The target is an immunoglobulin-like domain-containing protein from Listeria seeligeri, possibly just one domain of it. The binder is an antibody Fv. All structures and binding effects described here are computed, and none has been measured.

Target sequence: MTTGTVLLDNRVATKLTANIYNLASDQTVSRQAGTDIACVKIYVNGELKRQTNVVDGAYGIYAKDVTTKVSDEVVIVGYSSQGYECNCVIVPVSNEV

Starting design: VH: QVQLVESGGGLVKPGGSLRLSCAASGFTITDNSMSWVRQAPGKGLEWVGRINSEFDDYTTDYAAPVKGRFTFSRDDSKNTLYLQMSSLKTEDTALYYCTTVKFDKGIPNGLLSYWGQGTLVTVSS VL: DIQMTQSPSSLSASVGDRVTITCRASQSISNYLNWYQQKPGKAPKFLIYAASTLAGGVPSRFRGSGSGTDFTLTISSLQPEDFATYYCQQTYSSVRTFGQGTKVEIK

The two are predicted to dock like this:
């Protein structure tokens, strides 16, 4: 699964990626967001859990308390400073010791 | 460990040109937005601008006082950021820092800024 | 460009004091505000982002608050290592701007 490099018509200029989240070793979802993205939100199984700001294209959002199963559907959604949704990325969840 | 080292500063006359470099080690700059910040002696911080990564097509943003006179570039294969300065003015005299923000998984609340030690540019007749 | 105005420009305080520094933006910047600490002869240190989130390794005595145009940095009990100059920076615009700085000096 591609991690936020899928480009749609009006979303071509805005990119969003996320790391594979390993339940055994990770505490945060992090990576890169394009310059139009000012904040990201994490959704788990369709439910908004938390948000954080993107700082100079970098973000890290704590996830240890909100995803606990490989089967969890975890999505990072990026928003402009004006509040418009720019892109989203599915976060692959693994559990490899 | 992450390190940024600026070089190329020196004394130059008004109207002159100078090229600064920022060499990174301990990480690759390929995915990072890189910024320049300057500080005149005894004064506050002034954002000079940034150059984004290939992720954002290397787009740039400049502070108004330097726009049209300064040009950022980067060579990701050399892990190095450049600042080309032209039409220098006495008010450009400052210590020039390169800086970036990185996420560090090993640190609580792990967004950190990394800064070089700066390189001094003096514009004087 | 968005102008950032800090107040006060300097203050004197003693170890153990509660210190409050304000930063005002010329337009709403939501919570897109950073705070930096700079000690003499050193590069700045990232202190707070998103108006209120402590950056890595920053002690809990630091607190950021505010949104929109008015922001506050508070040090709940000043320590000897906190004597420094503090800067706010807006990150709402692609063209970033710093405040002028607030120097916190030993009384």
């Amino acid at each position: 699964m591609t991690t936020g490099t899928v480009l749609l018509d009006n979303r071509v200029a805005t990119k969003l990626t996320a790391n594979i989240y390993n339940l055994a070793s990770d505490q945060t979802v992090s990576r890169q967001a394009g310059t139009d993205i000012a904040c990201v939100k994490i959704y788990v199984n369709g439910e908004l859990k938390r948000q954080t700001n993107v700082v100079d294209g970098a973000y890290g959002i704590y996830a240890k308390d909100v995803t606990t199963k490989v089967s969890d559907e975890v999505v990072i959604v990026g928003y402009s400073s004006q509040g418009y949704e720019c892109n989203c990325v599915i976060v692959p969840v693994s559990n490899e010791v | 460990q992450v390190q940024l080292v600026e070089s190329g500063g020196g004394l130059v006359k008004p109207g002159g040109s100078l090229r600064l470099s920022c060499a990174a080690s301990g990480f690759t700059i390929t995915d990072n937005s890189m910024s320049w910040v300057r500080q005149a002696p005894g004064k506050g911080l002034e954002w000079v601008g940034r150059i984004n990564s290939e992720f954002d097509d290397y787009t740039t943003d400049y502070a108004a006082p330097v726009k049209g006179r300064f040009t950022f570039s980067r060579d990701d294969s050399k892990n190095t950021l450049y600042l080309q300065m032209s039409s220098l003015k006495t008010e450009d005299t400052a210590l020039y820092y390169c800086t970036t923000v990185k996420f560090d998984k090993g640190i609580p609340n792990g967004l950190l800024s990394y800064w070089g030690q700066g390189t001094l540019v003096t514009v004087s007749s | 460009d968005i102008q950032m105005t800090q107040s006060p420009s300097s203050l004197s305080a003693s170890v153990g004091d509660r210190v409050t520094i304000t930063c005002r933006a010329s337009q709403s910047i939501s919570n897109y505000l950073n705070w930096y600490q700079q000690k003499p002869g050193k590069a700045p240190k990232f202190l707070i982002y998103a108006a209120s989130t402590l950056a890595g390794g920053v002690p809990s005595r630091f607190r950021g608050s505010g949104s929109g145009t008015d922001f506050t940095l508070t040090i709940s009990s000043l320590q000897p290592e906190d004597f420094a100059t503090y800067y706010c920076q807006q990150t709402y615009s692609s063209v970033r701007t710093f405040g002028q700085g607030t120097k916190v000096e030993i009384k």

The site is mostly loops, with some adjoining strands. Initially, the heavy chain meets the stretch from Asp26 to Thr35, the light chain contacts Asn53, and both reach Val55 and Asp56. Binder residues carry H: (heavy) or L: (light), and target residues have no prefix. Numbering runs sequentially along each chain, without an antibody numbering scheme.

## Trial 1: H:p.Ser35Gly

H:Ser35, in CDR-H1, only grazes the target's Asp56. With glycine here, the binder is expected to bind about as tightly as the starting design, which stays in place. Glycine makes no steady contact, suggesting that the serine contributes little.

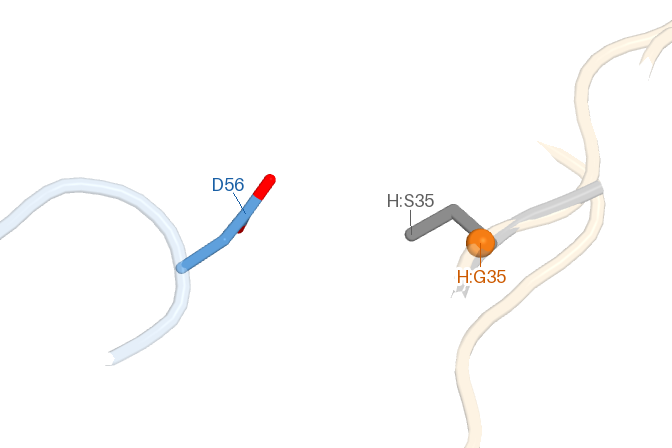
H:p.Ser35Gly near Asp56, with the old side chain gray, the new orange and target residues blue. In every panel, a dashed line is a polar contact in that particular model; a bond that most other predictions lack is treated as absent in the text.

## Trial 2: H:p.Ser35Tyr

The same serine, at the fringe of Asp56, becomes tyrosine. The prediction places this variant below the starting design. No reliable pose emerges, but the large ring may simply lack room.

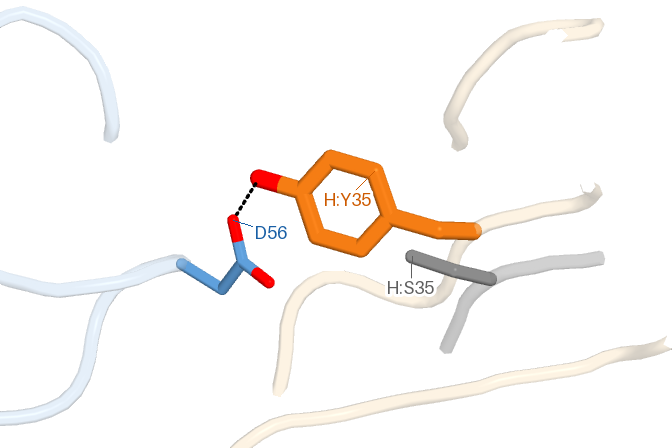
H:p.Ser35Tyr near Asp56.

## Trial 3: H:p.Leu111Thr

H:Leu111, in CDR-H3, rests against Val55 and Ala58. For threonine, the predicted binding verdict is unfavorable. Its pose is uncertain, though a shorter, more polar side chain plausibly covers this nonpolar patch less well.

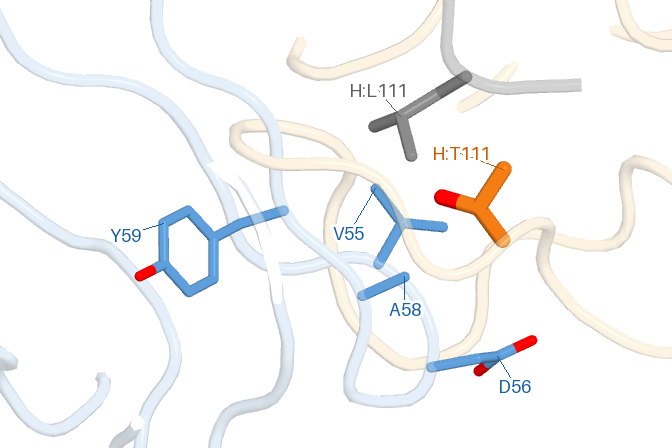
H:p.Leu111Thr laid onto the earlier pose, with Val55, Asp56, Ala58 and Tyr59.

## Trial 4: H:p.Ser35Asn

Asparagine replaces the serine that brushes Asp56. This keeps predicted affinity near baseline, and the mutation is not retained. H:Asn35 and the H:Val101 backbone both hydrogen-bond to Asp56. However, the H:Arg50 salt bridge to Asp56 disappears, as do backbone hydrogen bonds to Gln32 and Lys15, so gains and losses may cancel.

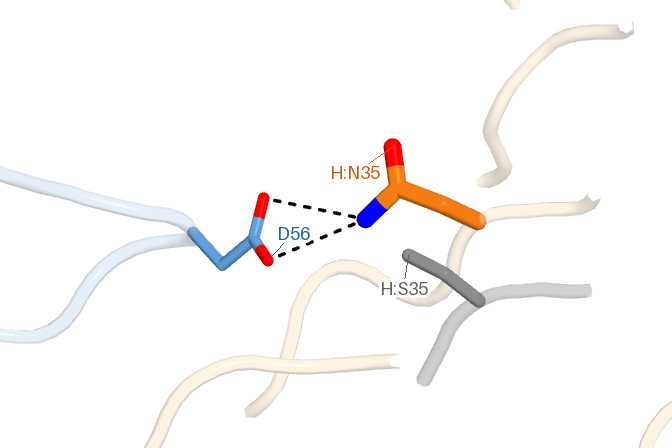
H:p.Ser35Asn near Asp56.

## Trial 5: H:p.Ser33Ala

H:Ser33, also in CDR-H1, sits against Asp56. The alanine variant is predicted to be on par with the starting design, and serine stays. Alanine makes the same contact, so the hydroxyl seems dispensable in this setting.

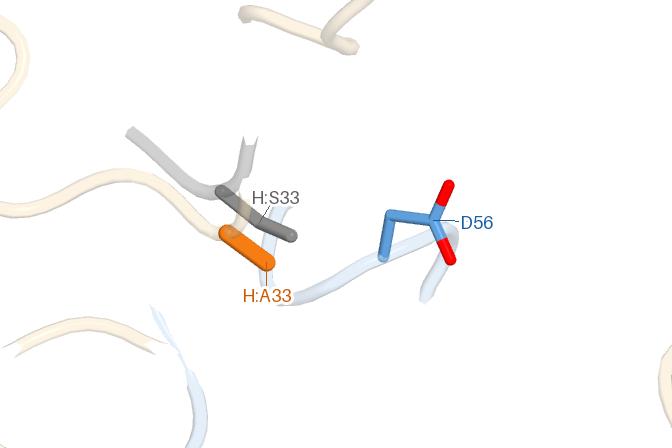
H:p.Ser33Ala beside Asp56.

## Trial 6: H:p.Asp56Lys

The binder's own H:Asp56, in CDR-H2, lies against Gly34 and Thr35 and hydrogen-bonds to the Thr35 backbone. With lysine, the binder is expected to bind less tightly. The model finds no dependable pose. A likely cause is that lysine cannot replace aspartate as a short hydrogen-bond acceptor.

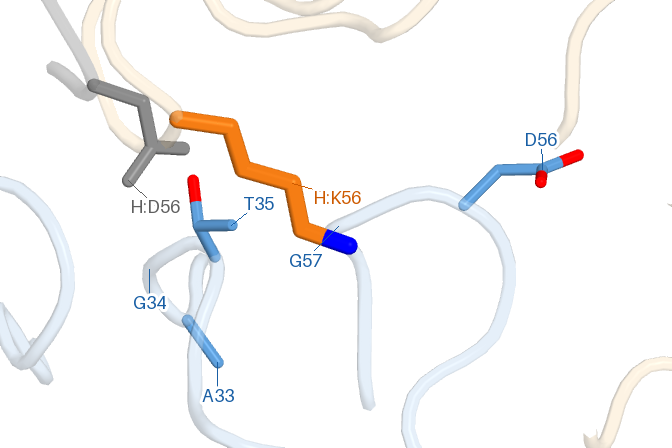
H:p.Asp56Lys with the target's Ala33, Gly34, Thr35, Asp56 and Gly57.

## Trial 7: H:p.Ser35Asp

H:Ser35, marginally in contact with the target's Asp56, now becomes aspartate. The computed ranking puts it below the starting design, with no trustworthy pose. Since the similarly sized but neutral asparagine is tolerated, repulsion between two carboxylates is a reasonable explanation.

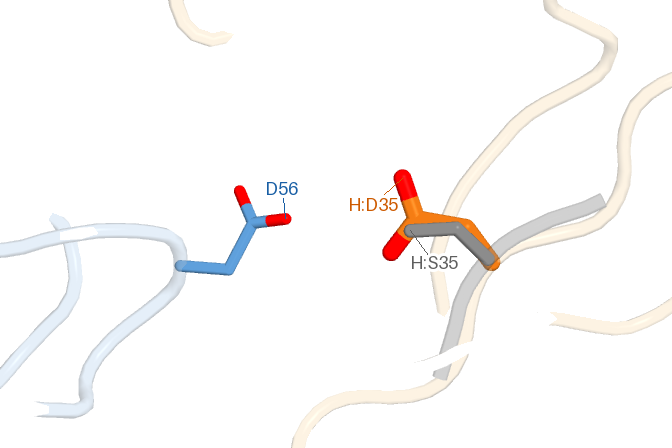
H:p.Ser35Asp near Asp56.

## Trial 8: H:p.Ile107Leu

H:Ile107, in CDR-H3, has no lasting contact with the target. The predicted verdict on leucine is favorable, making this the best design so far.

Leucine itself only skims Gln27 and Thr28. Nearby, H:Lys105 gains a hydrogen bond to the Ile20 backbone, and H:Phe103 trades Ser30 for Val55. Moving the side-chain branch away from the backbone may let the loop settle differently.

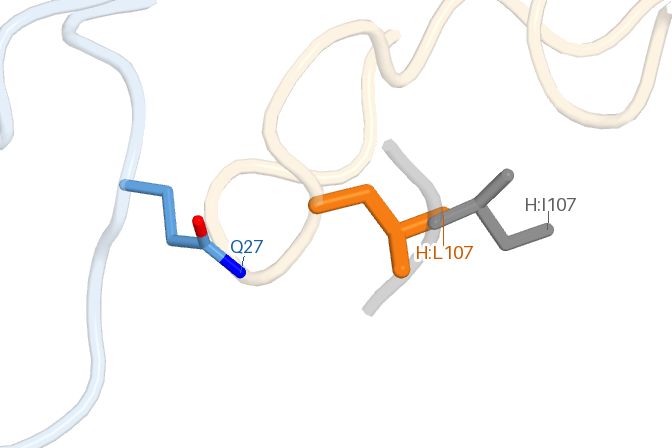
H:p.Ile107Leu near Gln27, with the old binder laid onto the new pose.

## Trial 9: H:p.Gly106Lys

The neighboring H:Gly106 hydrogen-bonds to Gln27 through its backbone. Against the best design so far, lysine raises predicted affinity and is carried forward. It keeps that bond and adds packing against Ser25. The extra contact may help, as may a less flexible backbone or positive charge near Asp26.

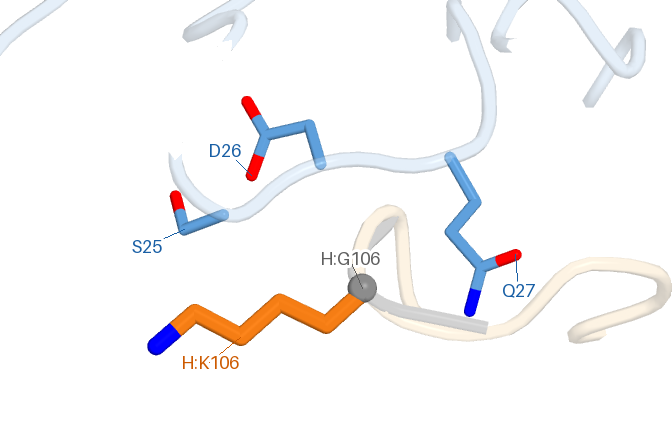
H:p.Gly106Lys with Ser25, Asp26 and Gln27.

## Trial 10: H:p.Phe103Tyr

At this stage, H:Phe103 in CDR-H3 lies against Val55, Ala58, Tyr59 and Gly60. The model makes the tyrosine variant likely tighter than the best design so far, and it is adopted.

The ring moves to Ser30 and Arg31, polar surroundings that may suit its hydroxyl. The backbones of H:Asp104 and H:Leu107 gain hydrogen bonds to Thr28, and H:Ser33 gains one to the backbone of the target's Asp56. These plausibly outweigh the packing lost, which includes H:Lys106 against Ser25 and L:Phe46 against Val55.

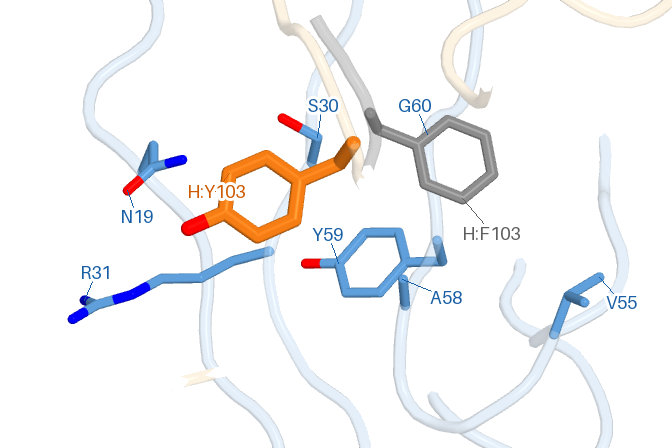
H:p.Phe103Tyr with Asn19, Ser30, Arg31, Val55, Ala58, Tyr59 and Gly60.

## Trial 11: H:p.Phe55Leu

H:Phe55, in CDR-H2, spans Lys15, Thr17, Gln32, Ala33 and Gly34. With leucine, weaker binding is expected than for the best design so far. Only the Lys15 and Gln32 contacts survive, and H:Ser33 loses its hydrogen bond. A broad, flat ring apparently bridges these two loops better than a smaller branched side chain.

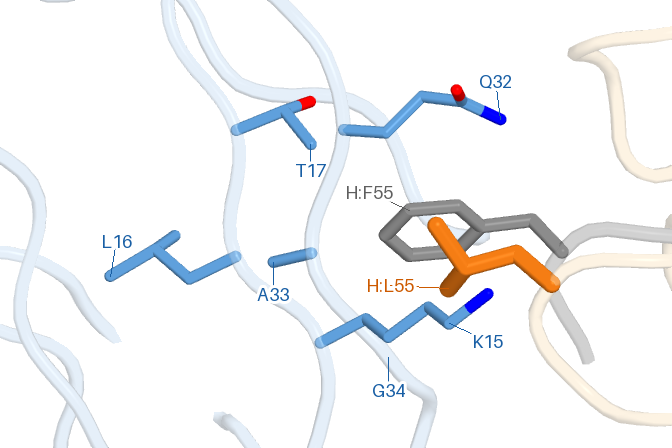
H:p.Phe55Leu with Lys15, Leu16, Thr17, Gln32, Ala33 and Gly34.

## Trial 12: H:p.Asp56Ile

H:Asp56 still lies against Gly34 and Thr35, and now hydrogen-bonds to both the backbone and side chain of Thr35. Isoleucine is predicted to fall below the best design so far. It touches Val12 and Gly34 but gives up the Thr35 bonds, while several neighboring contacts rearrange. Together with the lysine result, this suggests that Thr35 needs a hydrogen-bond acceptor here.

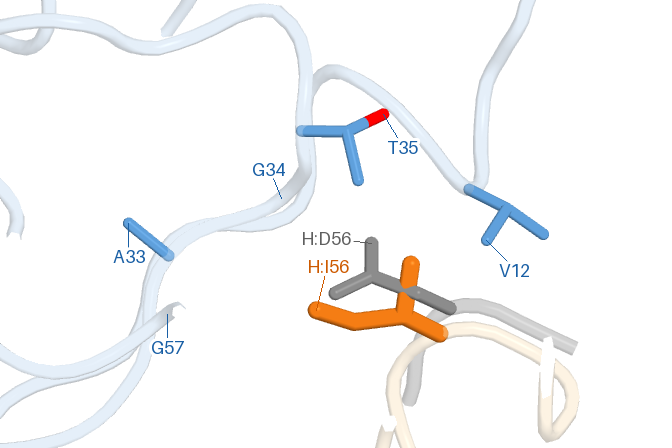
H:p.Asp56Ile with Val12, Ala33, Gly34, Thr35 and Gly57.

## Trial 13: H:p.Arg50Gly

H:Arg50, in CDR-H2, forms a salt bridge with the target's Asp56. The computed verdict on glycine is unfavorable. It has no stable target contact, and H:Lys105 also loses its bond to Ile20. The missing charge pair probably matters, although trial 4 loses that bridge at no clear cost while supplying Asp56 with other partners.

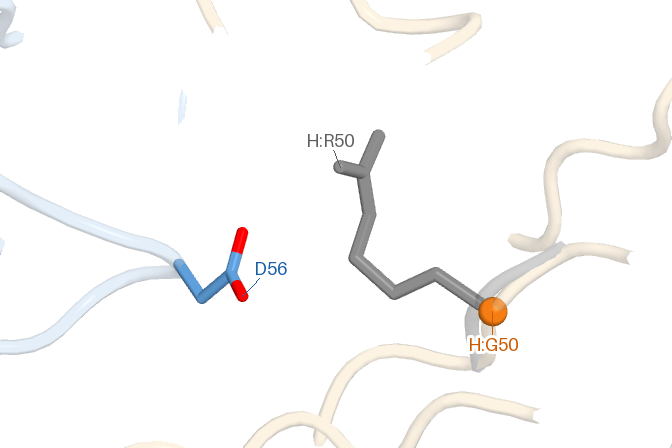
H:p.Arg50Gly near the target's Asp56.

## Trial 14: L:p.Tyr32Phe

L:Tyr32, in CDR-L1, leans on the strand residues Ala38 and Asn53. Phenylalanine leaves predicted affinity about level with the best design so far, and tyrosine stays. Both contacts persist, so the ring seems to do the work without needing the hydroxyl.

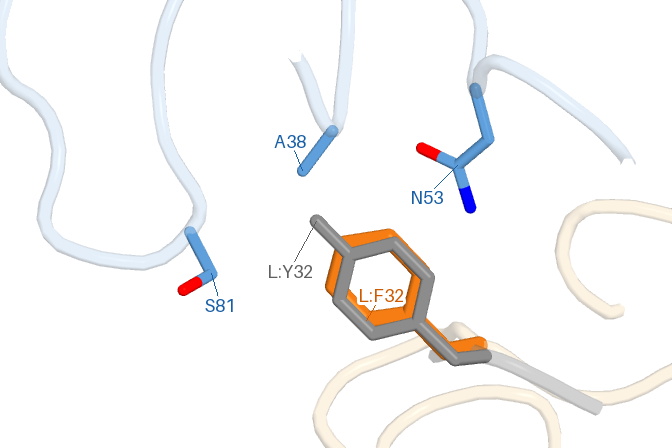
L:p.Tyr32Phe with Ala38, Asn53 and Ser81.

## Trial 15: H:p.Lys105Phe

H:Lys105, in CDR-H3, packs against Asp26, forms a salt bridge with it and hydrogen-bonds to the Ile20 backbone. Its own backbone bonds to Gln27 and Thr28. The phenylalanine variant is predicted to be far looser than the best design so far. No convincing pose is found, but a bulky, uncharged ring could supply neither the salt bridge nor the Ile20 bond.

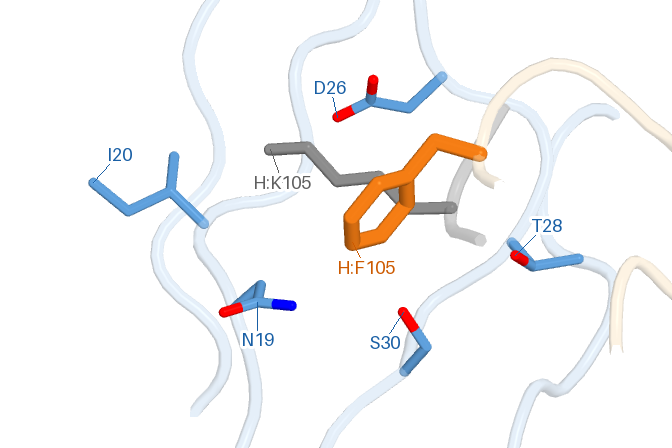
H:p.Lys105Phe laid onto the earlier pose, with Asn19, Ile20, Asp26, Thr28 and Ser30.

## Trial 16: H:p.Tyr103Asp

H:Tyr103 rests against Ser30 and Arg31. With aspartate, the binder is expected to bind about as tightly as the best design so far, which remains unchanged.

Aspartate keeps both contacts and hydrogen-bonds to Asn19 and Ser30, while H:Asp31 gains a salt bridge to Arg31. These may offset the loss of the H:Ser33 hydrogen bond and of some backbone bonds to Thr28. A ring is apparently not essential here.

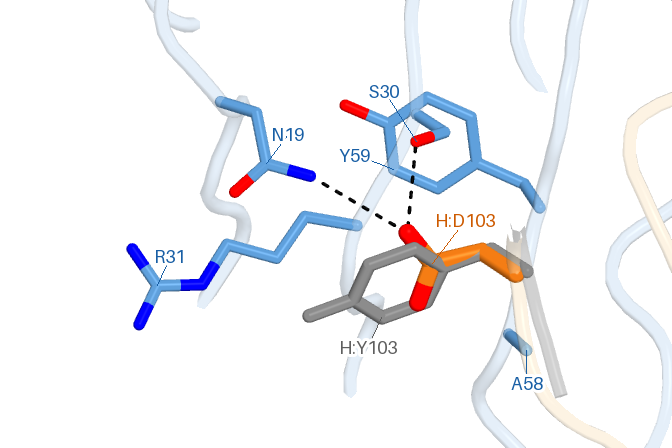
H:p.Tyr103Asp with Asn19, Ser30, Arg31, Ala58 and Tyr59.

## Trial 17: H:p.Lys105Pro

Proline replaces the lysine that engages Asp26 and Ile20 by its side chain, and Gln27 and Thr28 by its backbone. The prediction places it far below the best design so far.

Proline touches Asn19 and Asp26, and the model retains backbone bonds to Gln27 and Thr28. The salt bridge and Ile20 bond vanish, along with the H:Ser33 hydrogen bond. As with phenylalanine, losing the charged amine is the likeliest cause, though proline may also strain the loop.

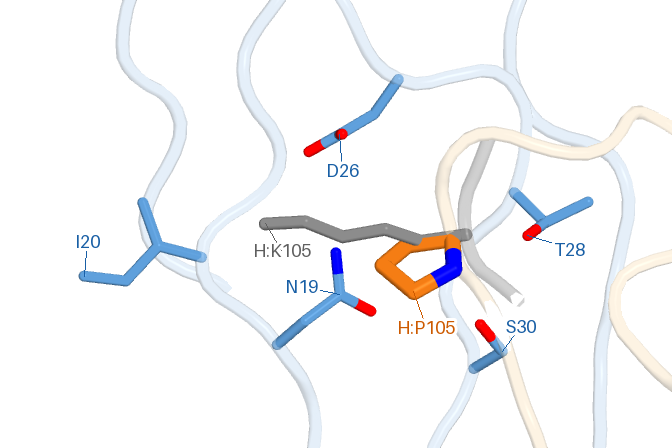
H:p.Lys105Pro with Asn19, Ile20, Asp26, Thr28 and Ser30.

## The resulting design

The best design overall comes from trial 10 and carries H:p.Ile107Leu, H:p.Gly106Lys and H:p.Phe103Tyr, all in CDR-H3. It is predicted to bind far better than the starting design, with a confidently modelled interface.

Final design: VH: QVQLVESGGGLVKPGGSLRLSCAASGFTITDNSMSWVRQAPGKGLEWVGRINSEFDDYTTDYAAPVKGRFTFSRDDSKNTLYLQMSSLKTEDTALYYCTTVKYDKKLPNGLLSYWGQGTLVTVSS VL: DIQMTQSPSSLSASVGDRVTITCRASQSISNYLNWYQQKPGKAPKFLIYAASTLAGGVPSRFRGSGSGTDFTLTISSLQPEDFATYYCQQTYSSVRTFGQGTKVEIK

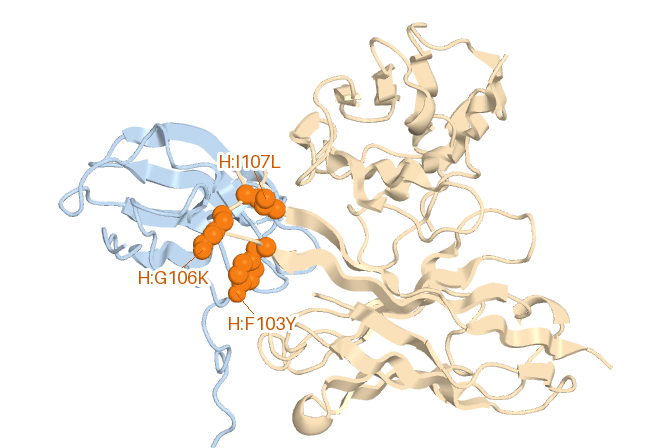
The whole final complex, with the target pale blue, the binder pale orange and side chains that differ from the start as orange spheres.

## What this target wants

The predictions favor a CDR-H3 whose backbone hydrogen-bonds to Gln27 and Thr28, anchored by H:Lys105 reaching Asp26 and Ile20. Around that anchor, they prefer lysine to glycine at H:106 and leucine to isoleucine at H:107. At H:103, facing Ser30 and Arg31, they favor a side chain that can hydrogen-bond, with tyrosine and aspartate faring similarly.

Elsewhere, they favor a broad aromatic ring at H:55, aspartate at H:56 for Thr35, arginine at H:50 for the target's Asp56, and nonpolar leucine at H:111 over Val55 and Ala58. Either tyrosine or phenylalanine serves at L:32. In the starting design, H:33 accepts alanine, and H:35 accepts small or modestly sized neutral residues.

The changes to avoid are a bulky ring or negative charge at H:35, shrinking H:Arg50, H:Phe55 or H:Leu111, and losing the acceptor at H:56. The largest predicted penalties come from replacing H:Lys105.